User: The target is a bacterial HTH arsR-type domain-containing protein.

Target sequence (residues unprefixed): MLAKKRRKIKKQQKTPKQMEHHLKGVANHRRIEILFIVAENDGVTLDSICEIMNGNIKTISEHTKKLVQSGLINKARKGRGVAHSLSPYGKRFLKFIKYF

Starting antibody Fv (chains H: and L:, each numbered sequentially): VH: QVQLVQSGAEVKKPGSSVKVSCKASGGSISKRPIGWVRQAPGQGLEWVGSVLALIDSTNYARKFQGRVTITADKSSNIAYMELTSLRFEDTAVYYCARKGRVRAASGEEKRSFGLAVWGQGTTVTVSS VL: QSALTQPPSASGSPGQSVTISCTGTYNDIGRYNSVSWYQQHAGKVPKLMIFEVSDRPSGVPDRFSGSKSGNTASLTVSGLQAEDEADYYCSSLIEDSNIYVFGGGTKLTVL

The predicted pose of the binder on its target:
Amino acid sequence: MLAKKRRKIKKQQKTPKQMEHHLKGVANHRRIEILFIVAENDGVTLDSICEIMNGNIKTISEHTKKLVQSGLINKARKGRGVAHSLSPYGKRFLKFIKYF
Amino acid sequence: QVQLVQSGAEVKKPGSSVKVSCKASGGSISKRPIGWVRQAPGQGLEWVGSVLALIDSTNYARKFQGRVTITADKSSNIAYMELTSLRFEDTAVYYCARKGRVRAASGEEKRSFGLAVWGQGTTVTVSS
Amino acid sequence: QSALTQPPSASGSPGQSVTISCTGTYNDIGRYNSVSWYQQHAGKVPKLMIFEVSDRPSGVPDRFSGSKSGNTASLTVSGLQAEDEADYYCSSLIEDSNIYVFGGGTKLTVL
């Protein structure tokens, strides 16, 4: 029998379907920029993202929704604002695209 | 209040390159795009491009694609615009500028897409 | 070449009102409220006079006002004064490219 230890380590590998889910979320250059901004500013608000990337709030909000839906960033309510952070998959995906 | 101070005037020959600097004081350049706008003699304002130093992201107007490189040094708080293969029509004043929060007449500070902060301009003259 | 169309000149007598138009497309003016206006006196750097279509920075006289209808933004200078003689530029942000576009400029003469 193969080492159970090795198989447990591989449990965290992404399936092709999970990879597709994340890739669809970043198939846009503005969303890739948002991913980098969130990586550099954990907990960043939507207003700050817009200010940093010189973006329109309606459009940036739609991009962040897509990034959340694809599992790459997480939102958390902080008072009246919404904080954005990388998900565990978002952190790993960012490393991938940096070397692309 | 952020202030932008640019390097001095330059005289260049056609075919050469120029690199203009823009030093920010009173605030960091890393989390806000620094843009470049030029104005040829007797002409209007024209967007060249920008850099967001935080993530090394640049945007160039189509007219300048392939000839312009805009960079920023976060540690020195200086942005740069380099224009290569200079032509006579590149003679202009080059401004660095950025958006910022603007105190509205109501007294409220508001986020603005307007370029609220401008450098003093750098005259680049291309002549033989 | 400017992406936004302004009249090349405008004029008025002291005390009058002058309106400067800035016409673009749905994607640069009509869709969003990102229009700004700049005043530039000869030999000086541009100064932000109006942002977000109609907002006025502190220190800008209330005789300067901005508006938008469809794909056309307007700057109105009321109670015209000699010091208002300058070049005026509109601009907007093109969201997808993150690039500013400017109008060609309007030379305002005070008669």
């Amino acid at each position: 029998m193969l080492a159970k230890k090795r198989r447990k380590i591989k449990k965290q590998q992404k399936t092709p379907k999970q990879m597709e889910h994340h890739l669809k979320g970043v198939a846009n250059h503005r969303r890739i920029e948002i991913l980098f901004i969130v990586a550099e500013n954990d907990g960043v608000t939507l207003d700050s993202i817009c200010e940093i990337m010189n973006g329109n709030i309606k459009t940036i909000s739609e991009h962040t929704k897509k990034l959340v839906q694809s599992g790459l960033i997480n939102k958390a309510r902080k008072g009246r604002g919404v904080a954005h952070s990388l998900s565990p998959y978002g952190k790993r995906f960012l490393k991938f695209i940096k070397y692309f | 209040q952020v202030q932008l101070v640019q390097s001095g005037a330059e005289v260049k020959k056609p075919g050469s390159s120029v690199k203009v600097s823009c030093k920010a004081s009173g605030g960091s350049i890393s989390k806000r795009p620094i843009g470049w706008v030029r104005q040829a003699p007797g002409q209007g304002l024209e967007w060249v491009g920008s850099v967001l130093a935080l993530i090394d992201s640049t945007n160039y107007a189509r007219k300048f694609q392939g000839r312009v490189t805009i960079t920023a040094d976060k540690s020195s708080n200086i942005a740069y615009m380099e224009l290569t293969s200079l032509r006579f029509e590149d003679t202009a004043v080059y401004y660095c500028a950025r958006k910022g929060r603007v105190r509205a007449a109501s007294g409220e500070e508001k986020r603005s897409f307007g370029l609220a902060v401008w450098g003093q301009g750098t005259t680049v003259t291309v002549s033989s | 070449q400017s992406a936004l169309t302004q009249p090349p000149s405008a004029s008025g007598s002291p005390g009058q009102s002058v309106t400067i138009s800035c016409t673009g497309t749905y994607n640069d003016i009509g869709r969003y409220n990102s229009v700004s206006w700049y005043q530039q006196h000869a030999g000086k750097v541009p100064k932000l006079m109006i942002f977000e279509v109609s907002d006025r920075p502190s220190g800008v006289p209330d005789r300067f006002s901005g508006s938008k209808s469809g794909n056309t933004a307007s700057l109105t200078v009321s109670g015209l004064q000699a010091e208002d003689e300058a070049d005026y530029y509109c601009s907007s942000l093109i969201e997808d490219s993150n690039i500013y576009v400017f109008g060609g400029g309007t030379k305002l003469t005070v008669l």

The structures and binding outcomes here are all computed predictions, not measurements.

The first trial combines H:Ser57 to Gln and L:Asp96 to Gln. The serine hydrogen-bonds to the target's Glu33, and the aspartate's backbone to His29. Better or worse binder?

Advisor: A worse binder, as predicted. No reliable pose emerges. Glutamine may be too long for the serine's place, but either mutation could be responsible.

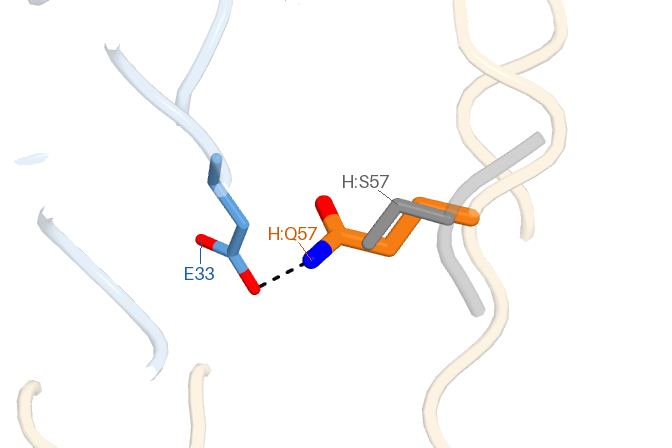
H:Ser57 to Gln beside Glu33, with the old side chain gray, the new one orange and the target blue. Only one of the repeated predictions is pictured each time, with dashes for its possible hydrogen bonds; only those that persist from model to model count as bonds in the text.

User: Next come L:Tyr32 to Gly and L:Glu95 to Gly. Both residues touch Thr59, the tyrosine through a hydrogen bond, and the tyrosine also rests on Asn56. An upgrade over the incumbent?

Advisor: No, a predicted downgrade, with the binder's placement uncertain. Removing both side chains probably uncovers Thr59 and loosens the loops.

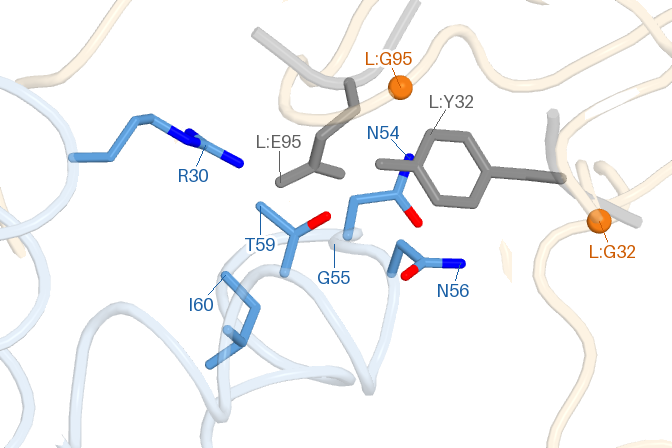
L:Tyr32 to Gly and L:Glu95 to Gly near Asn56 and Thr59.

User: Is H:Ser57 to Glu alone, at that hydrogen bond to Glu33, a gain or a loss?

Advisor: Seemingly a loss, and the model settles on no pose. Glutamate would likely repel Glu33. The neutral glutamine variant also fares poorly, though with a second mutation, so length may matter too.

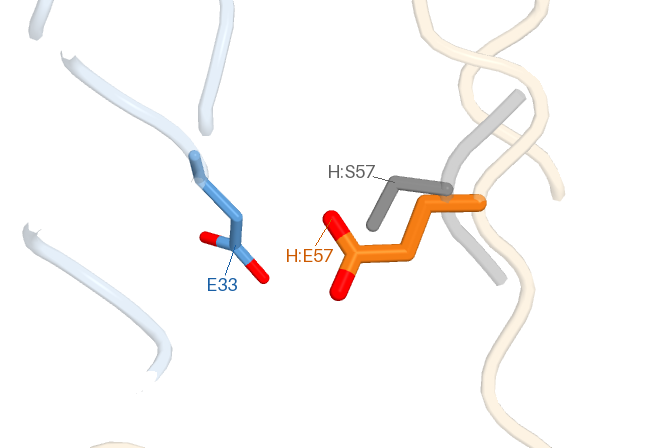
H:Ser57 to Glu beside Glu33.

User: Say we make H:Arg111 to Gly and L:Tyr100 to Asn. The arginine forms a salt bridge with Asp47 and lies against Glu51; the tyrosine hydrogen-bonds to Asn54. Gain, loss or no real change?

Advisor: Predicted loss, without a dependable structure. Glycine removes a positive charge from an acidic patch, and asparagine may fall short of Asn54. Their effects can't be separated.

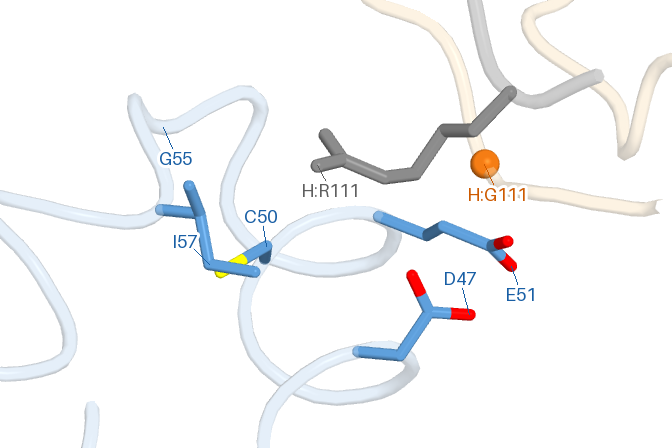
H:Arg111 to Gly near Asp47, Cys50 and Glu51.

User: H:Lys31 hydrogen-bonds to Asn41, while L:Tyr32 meets Asn56 and Thr59. Do H:Lys31 to Gly and L:Tyr32 to Trp make a better or worse binder?

Advisor: Worse, by prediction, and the docking is unresolved. Both side chains' hydrogen bonds are presumably lost, but this pair doesn't show which matters.

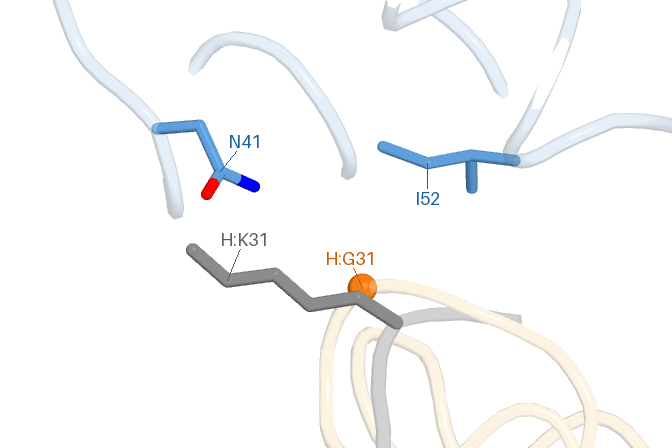
H:Lys31 to Gly near Asn41 and Ile52.

User: Are H:Phe113 to Leu and L:Tyr32 to Arg together an upgrade? The phenylalanine covers Asn54 and Gly55, next to the tyrosine's partners Asn56 and Thr59.

Advisor: No, a computed downgrade, with no trustworthy arrangement. Flat rings may suit this stretch of target loop, and the variant gives up two at once.

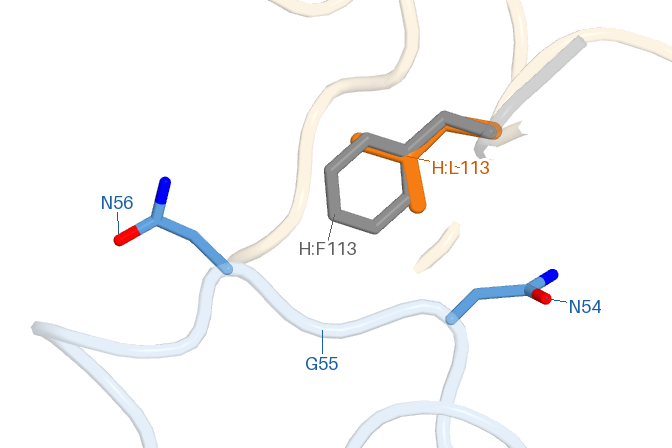
H:Phe113 to Leu beside Asn54, Gly55 and Asn56.

User: What about L:Tyr32 to Trp by itself, against Asn56 and Thr59: gain or loss?

Advisor: Seemingly a loss, with the predicted pose in doubt, so this mutation is harmful even without the lysine change. Glycine, arginine and tryptophan all lack tyrosine's ring-mounted hydroxyl, suggesting that its shape and bond to Thr59 matter, although only tryptophan is tested alone.

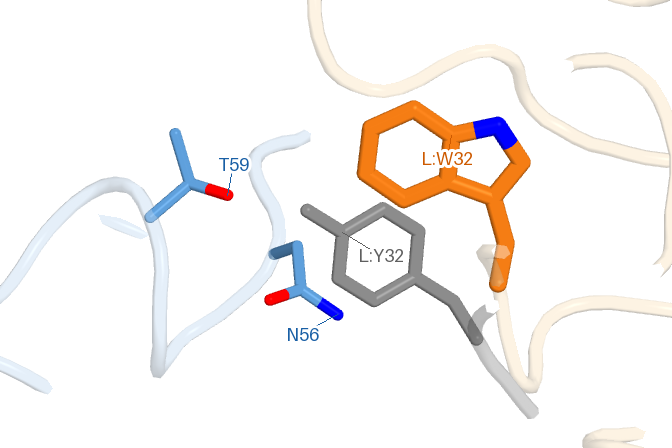
L:Tyr32 to Trp, laid onto the incumbent's pose, near Asn56 and Thr59.

User: Suppose we introduce H:Leu52 to Trp, where leucine nestles against the target's Ile52. Gain, loss or no change?

Advisor: Expected loss. The model can't place this variant convincingly. Tryptophan keeps the hydrophobic character but is probably too bulky here.

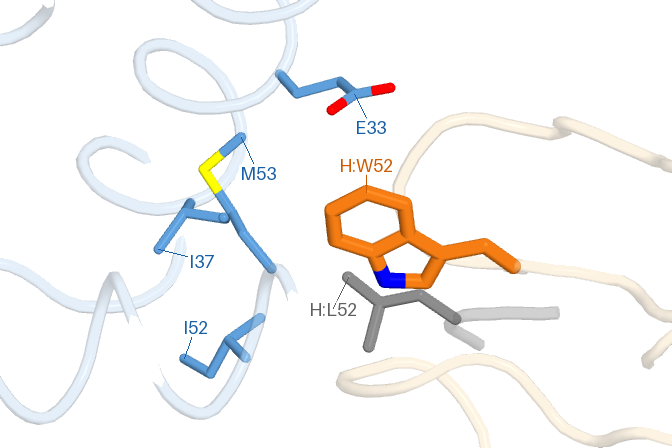
H:Leu52 to Trp near Ile37, Ile52 and Met53.

User: H:Ile55 sits on Glu33, Phe36 and Ile37. Does H:Ile55 to Asn give a better or worse binder?

Advisor: A worse one, computationally, with no well-defined complex. A polar amide is likely a poor cover for the greasy helix face formed by Phe36 and Ile37.

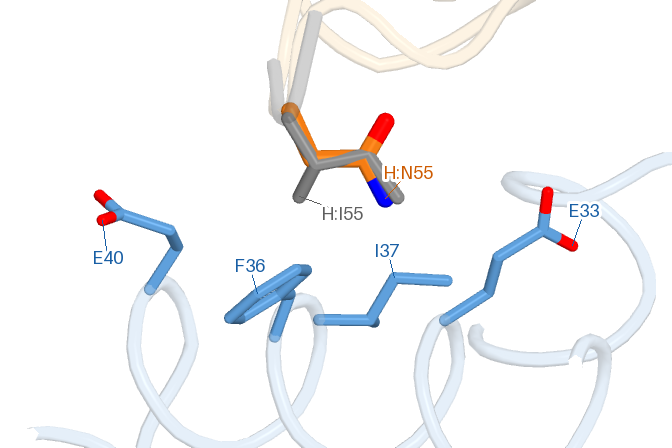
H:Ile55 to Asn, laid onto the incumbent's pose, by Glu33, Phe36 and Ile37.

User: Are L:Ser34 to Tyr and L:Leu93 to Tyr an upgrade? The serine has no consistent target contact, and the leucine leans on Asn54.

Advisor: Yes, a predicted upgrade, and this becomes the incumbent. L:Tyr34 hydrogen-bonds to Asn56, while L:Tyr93 keeps the packing on Asn54 and bonds to its backbone. Tyrosine plausibly suits this polar loop by offering both a ring and a hydroxyl, though neither mutation earns the credit alone.

The heavy chain's contacts shift too. H:Pro33 gains Asn54, H:Leu54 gains Ile37, and H:Leu52 trades Ile52 for Met53. Hydrogen bonds from H:Lys31 to Asn41 and from H:Lys99 to the Glu51 backbone disappear.

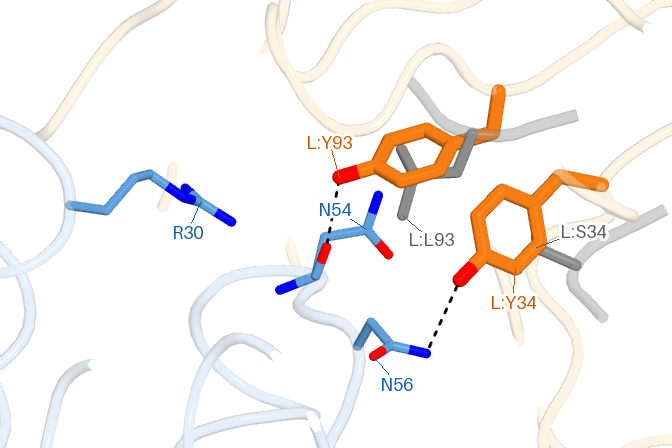
L:Ser34 to Tyr and L:Leu93 to Tyr near Arg30, Asn54 and Asn56.

User: With both tyrosines carried forward, is H:Ser30 to Thr a gain or a loss? The serine only grazes Ile52.

Advisor: Seemingly a gain in predicted binding, so threonine joins the incumbent. It also just brushes Ile52, and the contacts don't explain the improvement.

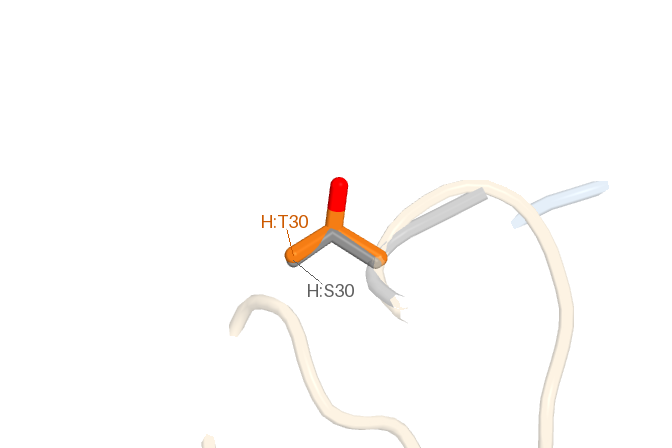
H:Ser30 to Thr, with no target residue close enough to draw.

User: Say we add H:Pro33 to Asn and L:Tyr93 to Gln. The proline rests on Ile52 and Asn54; the tyrosine packs against Asn54 and bonds to its backbone. Gain, loss or no real change?

Advisor: A large predicted loss. H:Asn33 hydrogen-bonds to the Met53 backbone, but L:Gln93 has no lasting contact. Some contacts appear elsewhere, including H:Arg111 on Cys50, while H:Lys31 loses a backbone bond with Ile52, H:Arg32 its packing on Glu51, and H:Leu52 its hold on Met53. Losing two rings around Asn54 probably outweighs the additions, though the blame can't be divided.

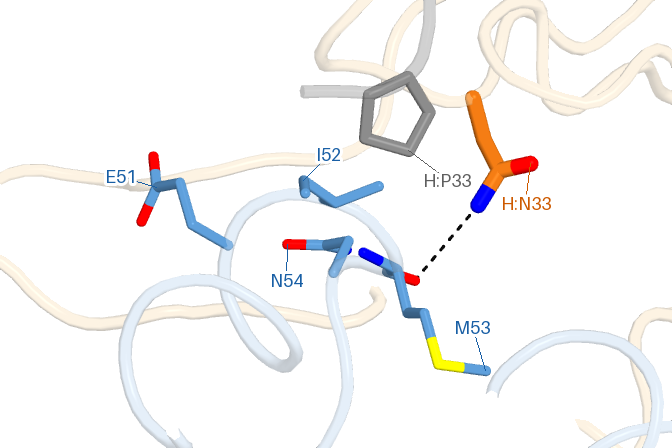
H:Pro33 to Asn beside Ile52, Met53 and Asn54.

User: L:Glu95 now both touches and hydrogen-bonds to Thr59. Better or worse with L:Glu95 to Ser?

Advisor: Much worse, in the prediction, and no credible pose remains. Serine can form hydrogen bonds but probably can't reach Thr59.

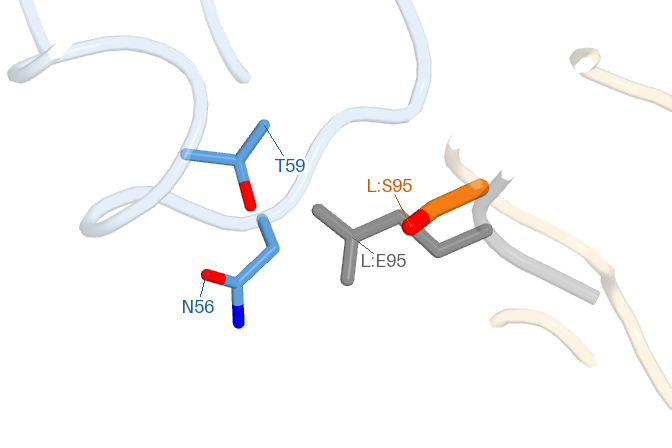
L:Glu95 to Ser near Asn56 and Thr59.

User: Is L:Tyr34 to Phe an upgrade, where the tyrosine hydrogen-bonds to Asn56?

Advisor: No, it's predicted to be a sideways move, and the incumbent keeps tyrosine. Phenylalanine lies against Asn56 instead of bonding to it, suggesting that the hydroxyl is dispensable.

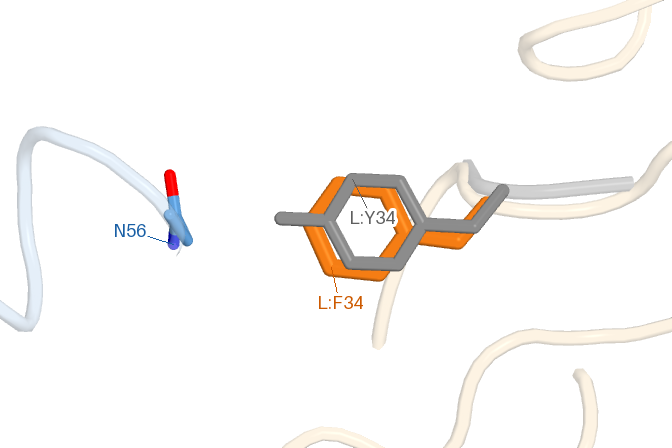
L:Tyr34 to Phe beside Asn56.

User: Is L:Glu95 to Thr, at the glutamate's hydrogen bond and packing with Thr59, a gain or a loss?

Advisor: Seemingly a heavy loss, with the modelled placement unreliable. Threonine, serine and the earlier glycine are all short and uncharged, so glutamate's reach, charge or both appear important.

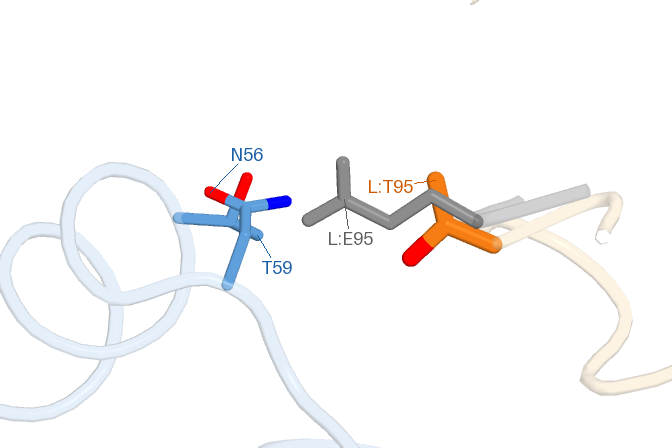
L:Glu95 to Thr near Asn56 and Thr59.

User: Suppose we make H:Lys99 to Pro, where lysine presses on Asn54 and hydrogen-bonds to it. Gain, loss or no change?

Advisor: Predicted gain, and proline enters the incumbent. It hardly reaches Asn54, and H:Pro33 loses Ile52. However, H:Arg111 gains packing on Glu51 and a bond to the Gly55 backbone, while L:Glu95 bonds to the Asn56 backbone. Proline may shape the heavy chain's third binding loop so that its neighbors sit better.

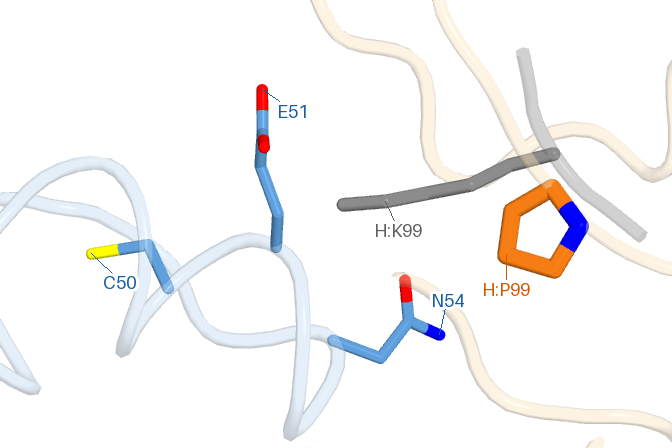
H:Lys99 to Pro near Cys50, Glu51 and Asn54.

User: Which design is best overall?

Advisor: The one carrying H:Ser30 to Thr, H:Lys99 to Pro, L:Ser34 to Tyr and L:Leu93 to Tyr. It is predicted to bind far better than the starting antibody, with a confidently modelled interface.

Its sequence: VH: QVQLVQSGAEVKKPGSSVKVSCKASGGSITKRPIGWVRQAPGQGLEWVGSVLALIDSTNYARKFQGRVTITADKSSNIAYMELTSLRFEDTAVYYCARPGRVRAASGEEKRSFGLAVWGQGTTVTVSS VL: QSALTQPPSASGSPGQSVTISCTGTYNDIGRYNYVSWYQQHAGKVPKLMIFEVSDRPSGVPDRFSGSKSGNTASLTVSGLQAEDEADYYCSSYIEDSNIYVFGGGTKLTVL

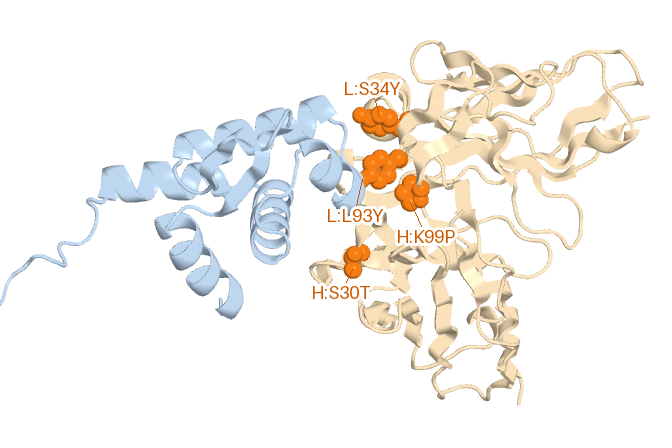
The final complex, with the target pale blue, the binder pale orange and the mutated side chains as orange spheres.

User: What does this target want from a binder?

Advisor: The predictions favor rings around the Asn54 to Asn56 loop: H:Pro33, H:Phe113, L:Tyr93 and L:Tyr100, though these are tested only in paired mutations. Nearby, they favor tyrosine at L:32 and accept tyrosine or phenylalanine at L:34, although neither position holds a steady contact in the final model. Long, acidic L:Glu95 serves Asn56 and Thr59.

Phe36, Ile37, Ile52 and Met53 suit medium-sized hydrophobic side chains, supplied by H:Leu52, H:Leu54 and H:Ile55, with small, polar H:Ser57 facing Glu33. Acidic Asp47 and Glu51 pair with H:Arg32 and H:Arg101, both untested, with H:Arg111 alongside. H:Thr30 and H:Pro99 are favored despite minimal contact.

The predictions argue against shortening L:Glu95, placing tryptophan at H:52 or L:32, making H:55 polar, putting an acid at H:57, or stripping the rings from around Asn54.